Biochemist: The target is a CopG-like ribbon-helix-helix domain-containing protein from Cyanophyceae.

Target sequence: MYPPYSEDKAMTNGYGRHNPDATSRPTFYMSEELLRAIQIQAQRERNSRSGFISGLLSFLLLSPIGQQLRENARINNRTLAQELEQSLALLQQQIPLEQVNQIAATSQRSQLEMLTYLVLLGLQTYSRE

Starting minibinder sequence: SKEKRKKYRELIDNLQRQYDETKKEIEELEKSGASKEKIEAKEFELAFIVNFEAVQFIRLKKQ

Modelled complex:
């Protein structure tokens, strides 16, 4: 696999050396199944493979919710993948999504808007005790 | 109970702030005419935030 160097040559030759510490080009081994899934999803989003991977991992690892997830995994002595799996299981077991859908439909809200509202209401109720 | 009440307030702040910021980004993408796929990617982030904070609420309530 040969990365394109045209941008690097332009930056190096035109300006002298920029400091590219914000960007690097590491190499990773992945299964063929994963590579195919990455290509399919990047194409759907009209993005390069690098753009898709970088955006997804930045959200999962560096966003505020990603940092919370990583801390939870550390505290619970789980890998990040295990922490996500446990979170999904708890969500599926404890949140009555069918009821949320029914309420959302009668109030002209999406399921996500309704879930957000109900979670905030619950948090507010318990924060007053 | 004071400490648990503070944790509930922190979850409120985290969820409200992240929801509002991400929702604003979606609205700006729509206003600028961004592709449907780019908007859908940001909507995935919003769904992830809401669902994960819902789980955090459930876990805190069970403590």
């Amino acid at each position: 696999m040969y990365p394109p160097y045209s941008e690097d040559k332009a930056m190096t030759n035109g300006y002298g050396r920029h400091n590219p510490d914000a960007t690097s080009r590491p190499t990773f081994y992945m299964s063929e199944e994963l590579l195919r899934a990455i290509q399919i999803q990047a194409q759907r989003e009209r993005n390069s493979r690098s753009g898709f991977i970088s955006g997804l991992l930045s959200f999962l690892l560096l966003s505020p919710i990603g940092q919370q997830l990583r801390e939870n995994a550390r505290i619970n002595n789980r890998t990040l993948a295990q922490e996500l799996e446990q979170s999904l299981a708890l969500l599926q077991q404890q949140i009555p999504l069918e009821q949320v859908n029914q309420i959302a439909a009668t109030s002209q809200r999406s399921q996500l808007e309704m879930l957000t509202y109900l979670v905030l209401l619950g948090l507010q109720t318990y924060s007053r005790e | 109970s004071k400490e648990k009440r503070k944790k509930y307030r922190e979850l409120i702040d985290n969820l409200q702030r992240q929801y509002d910021e991400t929702k604003k980004e979606i609205e700006e993408l729509e206003k600028s005419g961004a592709s449907k796929e780019k908007i859908e990617a940001k909507e995935f982030e919003l769904a992830f935030i809401v669902n994960f904070e819902a789980v955090q609420f459930i876990r805190l309530k069970k403590q």

Structural biologist: All structures and binding effects here are computed rather than measured, and may be mistaken.

Biochemist: The first step is Y8F, in the binder's first helix. What happens?

Structural biologist: Tyr8 rests against the target's Leu123, Tyr126 and Ser127. The variant underperforms in silico, so the starting design remains our baseline, the best so far. Phenylalanine keeps the same neighbours, so contacts don't explain the loss, though the hydroxyl may suit this partly polar patch.

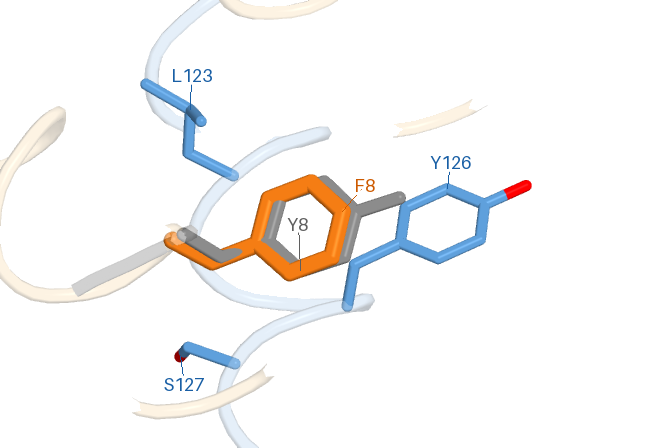
Y8F, with the old side chain gray, the new one orange, and target Leu123, Tyr126 and Ser127 blue. Here and below, any dashes link polar atoms that lie close in one sampled model; the discussion ignores those that don't recur across predictions.

Biochemist: What about E40N, in the second helix?

Structural biologist: Glu40 has no lasting contact with the target. The variant comes out about level with the baseline and is not kept. Asparagine finds no regular partner either, so this charge seems to matter little.

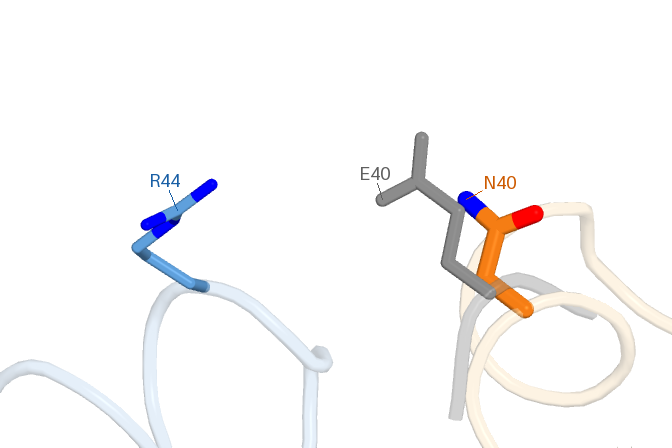
E40N, shown with target Arg44.

Biochemist: And V55N, further along that helix?

Structural biologist: Val55 sits against target Ser87 and Leu91. This change underperforms by a wide margin in silico, and the binder can no longer be placed reliably. A polar amide probably pays a price for shedding water beside a leucine that offers no side-chain hydrogen bond.

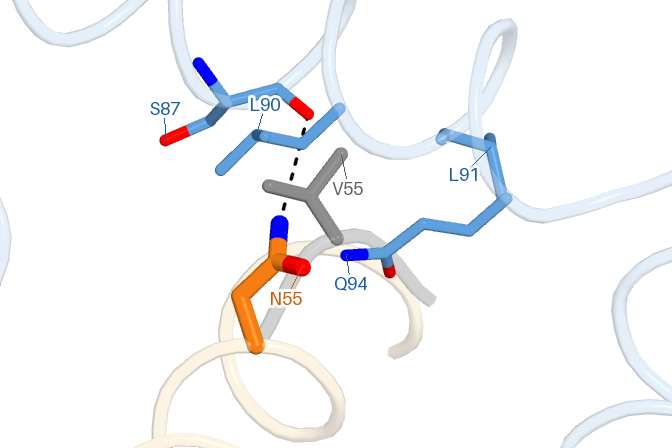
V55N, with target Ser87, Leu90, Leu91 and Gln94.

Biochemist: How does N14G fare?

Structural biologist: Asn14, in the binder's first helix, only grazes target Gln68. The variant severely underperforms in silico, with no dependable bound arrangement. So light a contact hardly explains that; more likely, glycine's flexibility destabilizes the helix.

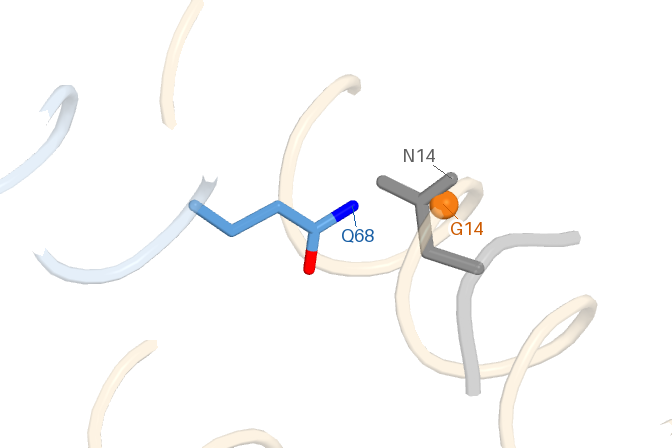
N14G, shown with target Gln68.

Biochemist: What does F57W do?

Structural biologist: Phe57, on the second helix, lies against target Gly122, Leu123 and Tyr126. Tryptophan greatly underperforms in silico, leaving the complex uncertain. A glycine in a helix lets a neighbouring ring come close, and the space here may fit phenylalanine but not the larger indole.

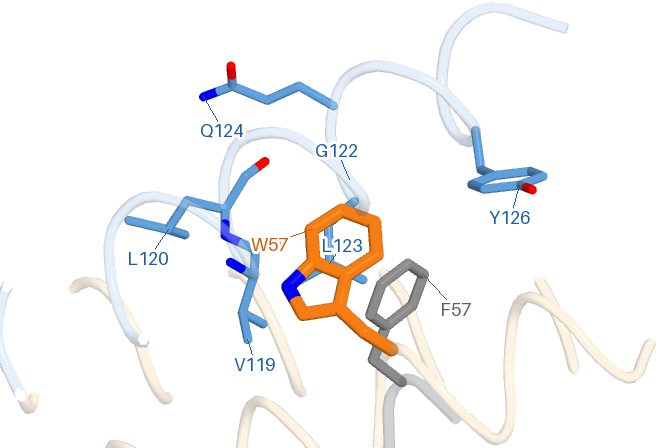
F57W laid onto the earlier design's pose, with target Val119, Leu120, Gly122, Leu123, Gln124 and Tyr126.

Biochemist: The next step combines I12A+A47S+R59I. Where do those sit?

Structural biologist: In the first helix, Ile12 touches target Leu123 and Gln124. In the second, Ala47 meets target Leu112, while Arg59 leans on target Leu90, forms a salt bridge with target Glu83 and lies near the like charge of target Arg78. The combination outperforms the baseline in silico, and all three changes carry forward.

Binder Ala12, Ser47 and Ile59 still touch target Leu123, Leu112 and Leu90, respectively. Elsewhere, binder Tyr8 loses target Leu123, and binder Ile58 loses target Leu90. Removing the repulsion while keeping a hydrophobic contact may outweigh the lost salt bridge, but no change can be credited alone.

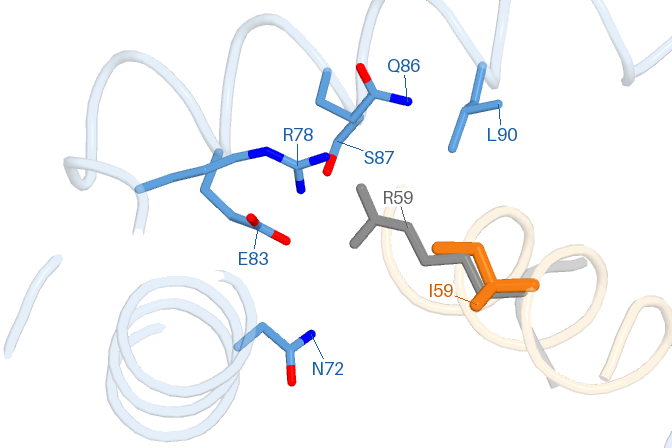
R59I, with target Asn72, Arg78, Glu83, Gln86, Ser87 and Leu90.

Biochemist: On that baseline, what comes of R5S+Q16L+K61P?

Structural biologist: In the first helix, Arg5 reaches target Ser127 and Glu129, and Gln16 meets target Leu120. Lys61, near the end of the second, lies against target Tyr126. In silico the set underperforms heavily and yields no trustworthy placement. Proline could disrupt the helix and serine may lack arginine's reach, but the effects are entangled.

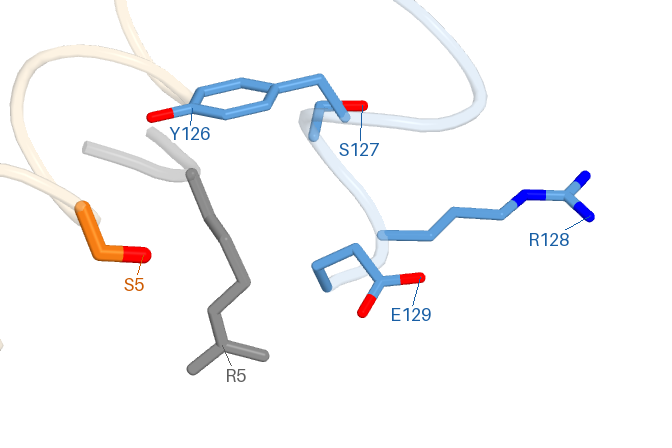
R5S, with target Tyr126, Ser127, Arg128 and Glu129.

Biochemist: What about E45D?

Structural biologist: Glu45, in the second helix, touches target Phe59. Aspartate outperforms it in silico and joins the baseline. It touches the same ring, so the contacts give no clear reason. Perhaps the shorter side chain holds its charge more comfortably at the edge of this hydrophobic patch.

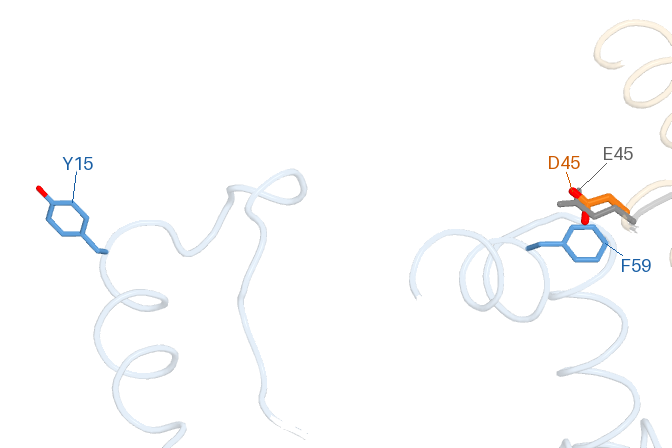
E45D, with target Tyr15 and Phe59.

Biochemist: And V50I?

Structural biologist: Val50, midway along the second helix, nestles among target Leu112, Leu115 and Thr116. The change underperforms sharply in silico. Isoleucine has the same partners, which suggests that valine already fills the space and an extra carbon crowds it.

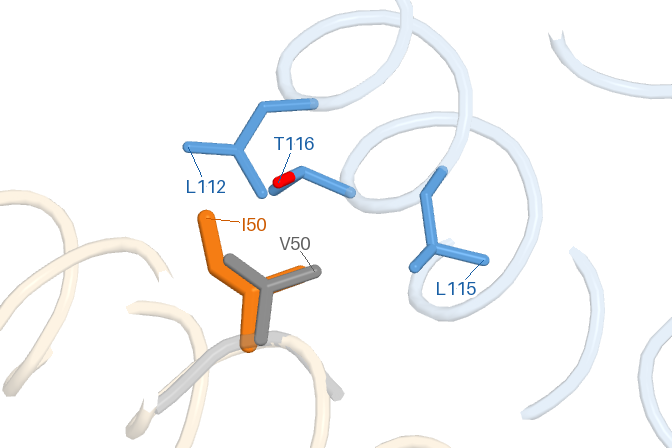
V50I, with target Leu112, Leu115 and Thr116.

Biochemist: How does A12Q+Y19H+F52M compare?

Structural biologist: On the first helix, Ala12 touches target Leu123 and Tyr19 touches target Thr116. On the second, Phe52 lies against target Ile65, Gln68 and Leu69. Together the changes greatly underperform in silico, and no convincing complex emerges. Losing the phenyl ring or adding a polar group beside leucine could loosen the packing, though histidine may contribute too.

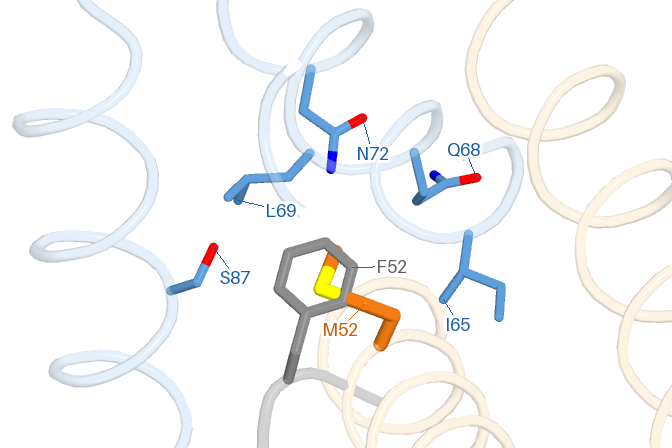
F52M, with target Ile65, Gln68, Leu69, Asn72 and Ser87.

Biochemist: Back at binder position 45, what does D45H give?

Structural biologist: Asp45 sits against target Phe59. Histidine underperforms it by a large margin in silico. It keeps that contact, and binder Ala54 gains target Ile95. However, binder Gln18 loses its hydrogen bond to the backbone of target Ile65, binder Glu53 leaves that same residue, and binder Phe48 loses target Leu60. The ring may shift the binder. With aspartate ahead of both glutamate and histidine, a short acid seems to fit best.

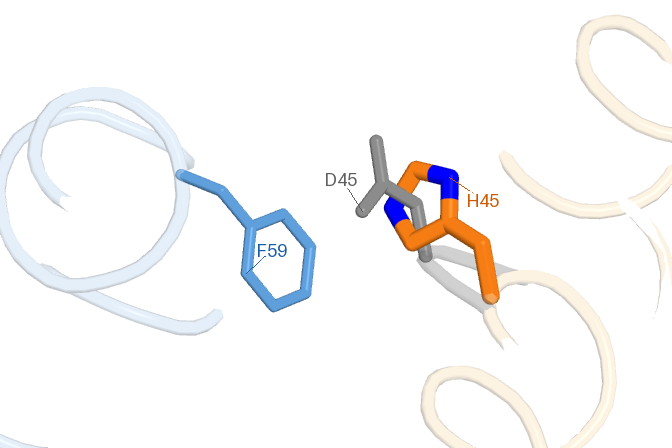
D45H, shown with target Phe59.

Biochemist: What happens with K62Q, near the binder's C-terminus?

Structural biologist: Lys62 hydrogen-bonds to target Gln94. The computed result is essentially a tie, so lysine stays. Glutamine preserves the bond, and binder Ser35 picks up target Arg46. The hydrogen bond apparently needs no positive charge.

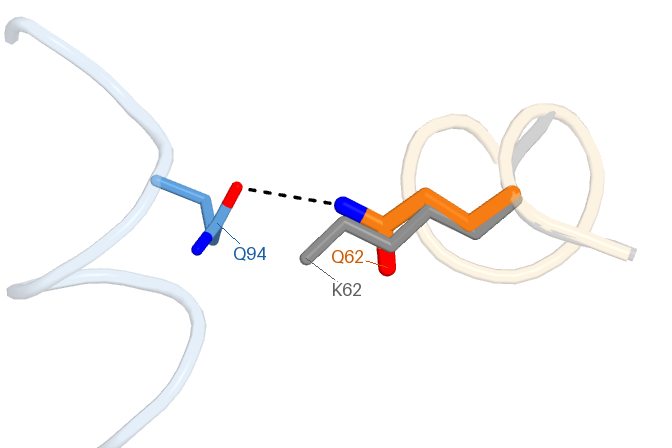
K62Q, shown with target Gln94.

Biochemist: And the combination Y19N+E53V+I58Y?

Structural biologist: Tyr19 meets target Thr116. On the second helix, Glu53 touches target Ile65 and hydrogen-bonds to target Gln68, while Ile58 rests on target Gln94 and Ile95. This step markedly underperforms in silico, with the binder's position left unresolved. Valine's side chain cannot make that hydrogen bond, asparagine offers less surface and tyrosine adds bulk; any of these could be responsible.

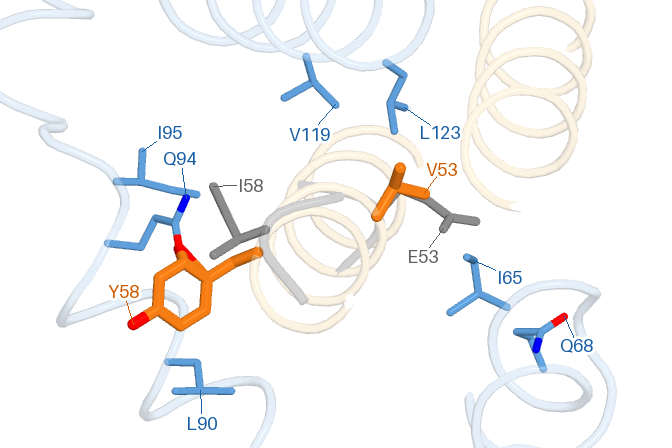
I58Y and E53V, with target Ile65, Gln68, Leu90, Gln94, Ile95, Val119 and Leu123.

Biochemist: How about K61L?

Structural biologist: Lys61 lies along target Tyr126. Leucine roughly matches the baseline in silico and is not adopted. It touches the same ring, suggesting that lysine's carbon chain matters more here than its charge. Unlike the earlier proline, leucine also sits readily in a helix.

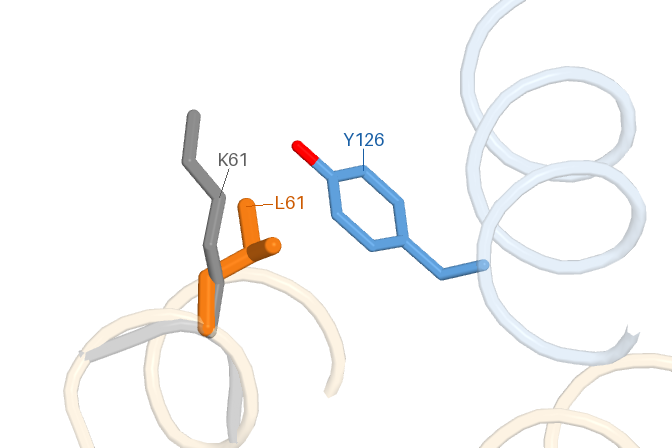
K61L, shown with target Tyr126.

Biochemist: What does E53P do?

Structural biologist: Glu53 has its contact with target Ile65 and its hydrogen bond to target Gln68. In silico, proline underperforms drastically. It merely brushes target Val119, while binder Phe48, Ile49 and Phe57 lose target Leu60, Ile65 and Val119, respectively. Binder Gln18 does gain target Pro64. Proline lacks the backbone hydrogen that a helix needs, so a distortion probably spreads along the binding face.

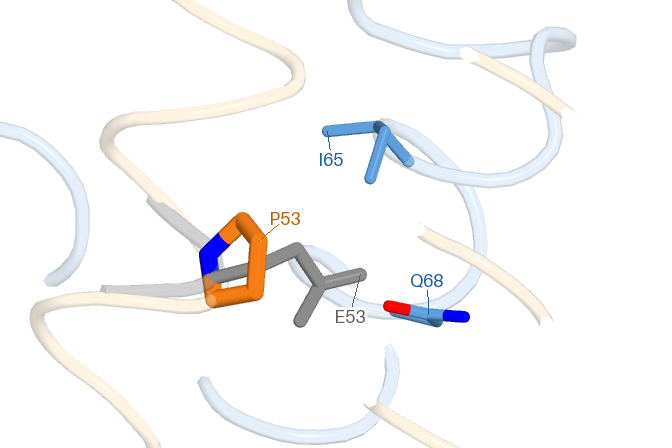
E53P, with target Ile65 and Gln68.

Biochemist: What is the result of K23R+L46F+F48K?

Structural biologist: Lys23, in the first helix, forms a salt bridge with target Glu113. In the second, Leu46 touches target Leu112, and Phe48 sits among target Phe59, Leu60, Ile65 and Leu84. The trio strongly underperforms in silico, without a credible docking arrangement. Putting lysine's charge into that hydrophobic cluster is my main suspect, although this step does not isolate it.

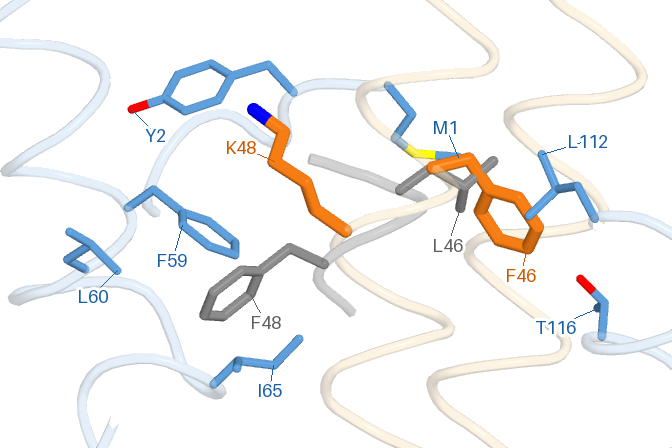
F48K and L46F, with target residues including Phe59, Leu60, Ile65, Leu112 and Thr116.

Biochemist: And E37N, early in the second helix?

Structural biologist: Glu37 touches target Glu45 and makes a salt bridge with target Arg46. The prediction hardly moves, and the baseline stands. Asparagine instead meets target Arg44 and hydrogen-bonds to its backbone, while binder Ser35 gains target Arg46. These contacts may offset the lost bridge.

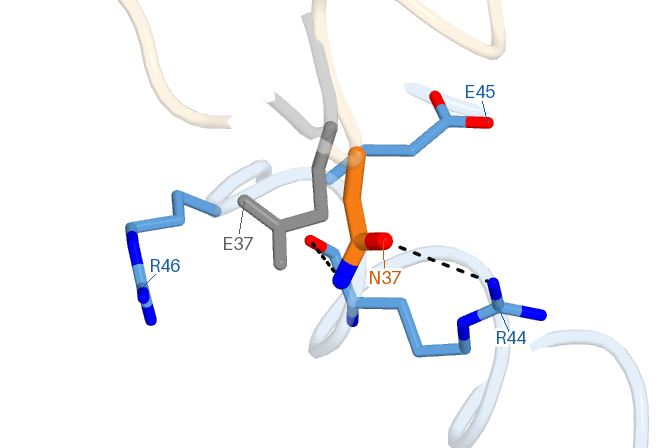
E37N, with target Arg44, Glu45 and Arg46.

Biochemist: What about E37Q at the same position?

Structural biologist: Starting again from Glu37, beside target Glu45 and Arg46, this change is on a par with the baseline in silico and is not kept. Glutamine touches target Arg44 and Glu45 without a salt bridge. Both neutral amides are tolerated, so the bridge seems dispensable.

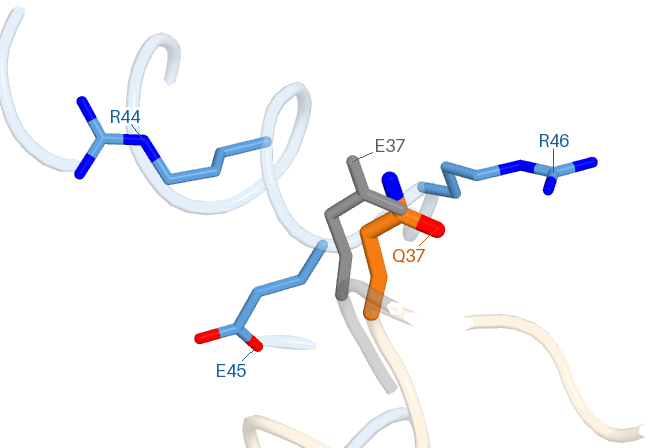
E37Q, with target Arg44, Glu45 and Arg46.

Biochemist: How does R5L+Y8W+F52Q turn out?

Structural biologist: Arg5 runs along target Ser127, Arg128 and Glu129, hydrogen-bonding to that glutamate's backbone. Tyr8 touches target Tyr126 and Ser127, and Phe52 meets target Ile65, Gln68 and Leu69. The variant underperforms by a long way in silico.

Leu5 retains only target Ser127, and Trp8 moves to target Leu123. Gln52 keeps target Ile65 and Leu69 and hydrogen-bonds to target Ser87. Binder Gln18 and Phe48 gain target Pro64 and Leu69, respectively. These gains may not repay the lost backbone bond and phenyl ring, but the individual costs are unknown.

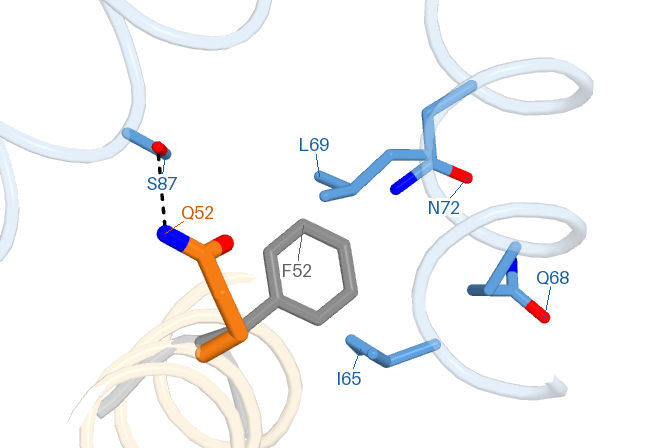
F52Q, with target Ile65, Gln68, Leu69, Asn72 and Ser87.

Biochemist: Which design is best overall?

Structural biologist: The one carrying I12A+E45D+A47S+R59I. It outperforms the starting design in silico, and its interface is predicted with confidence.

Final sequence: SKEKRKKYRELADNLQRQYDETKKEIEELEKSGASKEKIEAKEFDLSFIVNFEAVQFIILKKQ

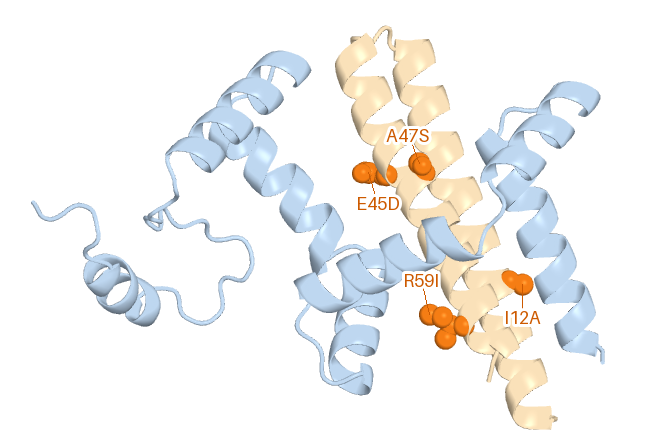
The final complex, with the target pale blue, the binder pale orange and side chains that differ from the start as orange spheres.

Biochemist: So what does this target want from a binder?

Structural biologist: The predictions favor a closely fitted hydrophobic face on the binder's second helix. Its Phe48, Ile49 and Phe52 cover the target patch around Phe59, Ile65 and Leu69, although the two binder rings are only changed in combinations. Single changes give firmer guidance: valine at 50 against target Leu112 and Leu115, a nonpolar residue at 55 against target Leu91, and phenylalanine at 57 over target Gly122. From the first helix, Leu11 and Leu15 add contacts around target Val119, Leu120 and Leu123.

Around that core, the predictions prefer a short acid at binder position 45 and tyrosine at 8, with Ala12, Ser47 and Ile59 favored as a group. Binder positions 37, 40, 61 and 62 each tolerate a neutral replacement.

They argue against extra bulk at binder positions 45, 50 and 57, polar or charged groups in the hydrophobic patches, and glycine or proline within the helices, even where the side chain scarcely meets the target.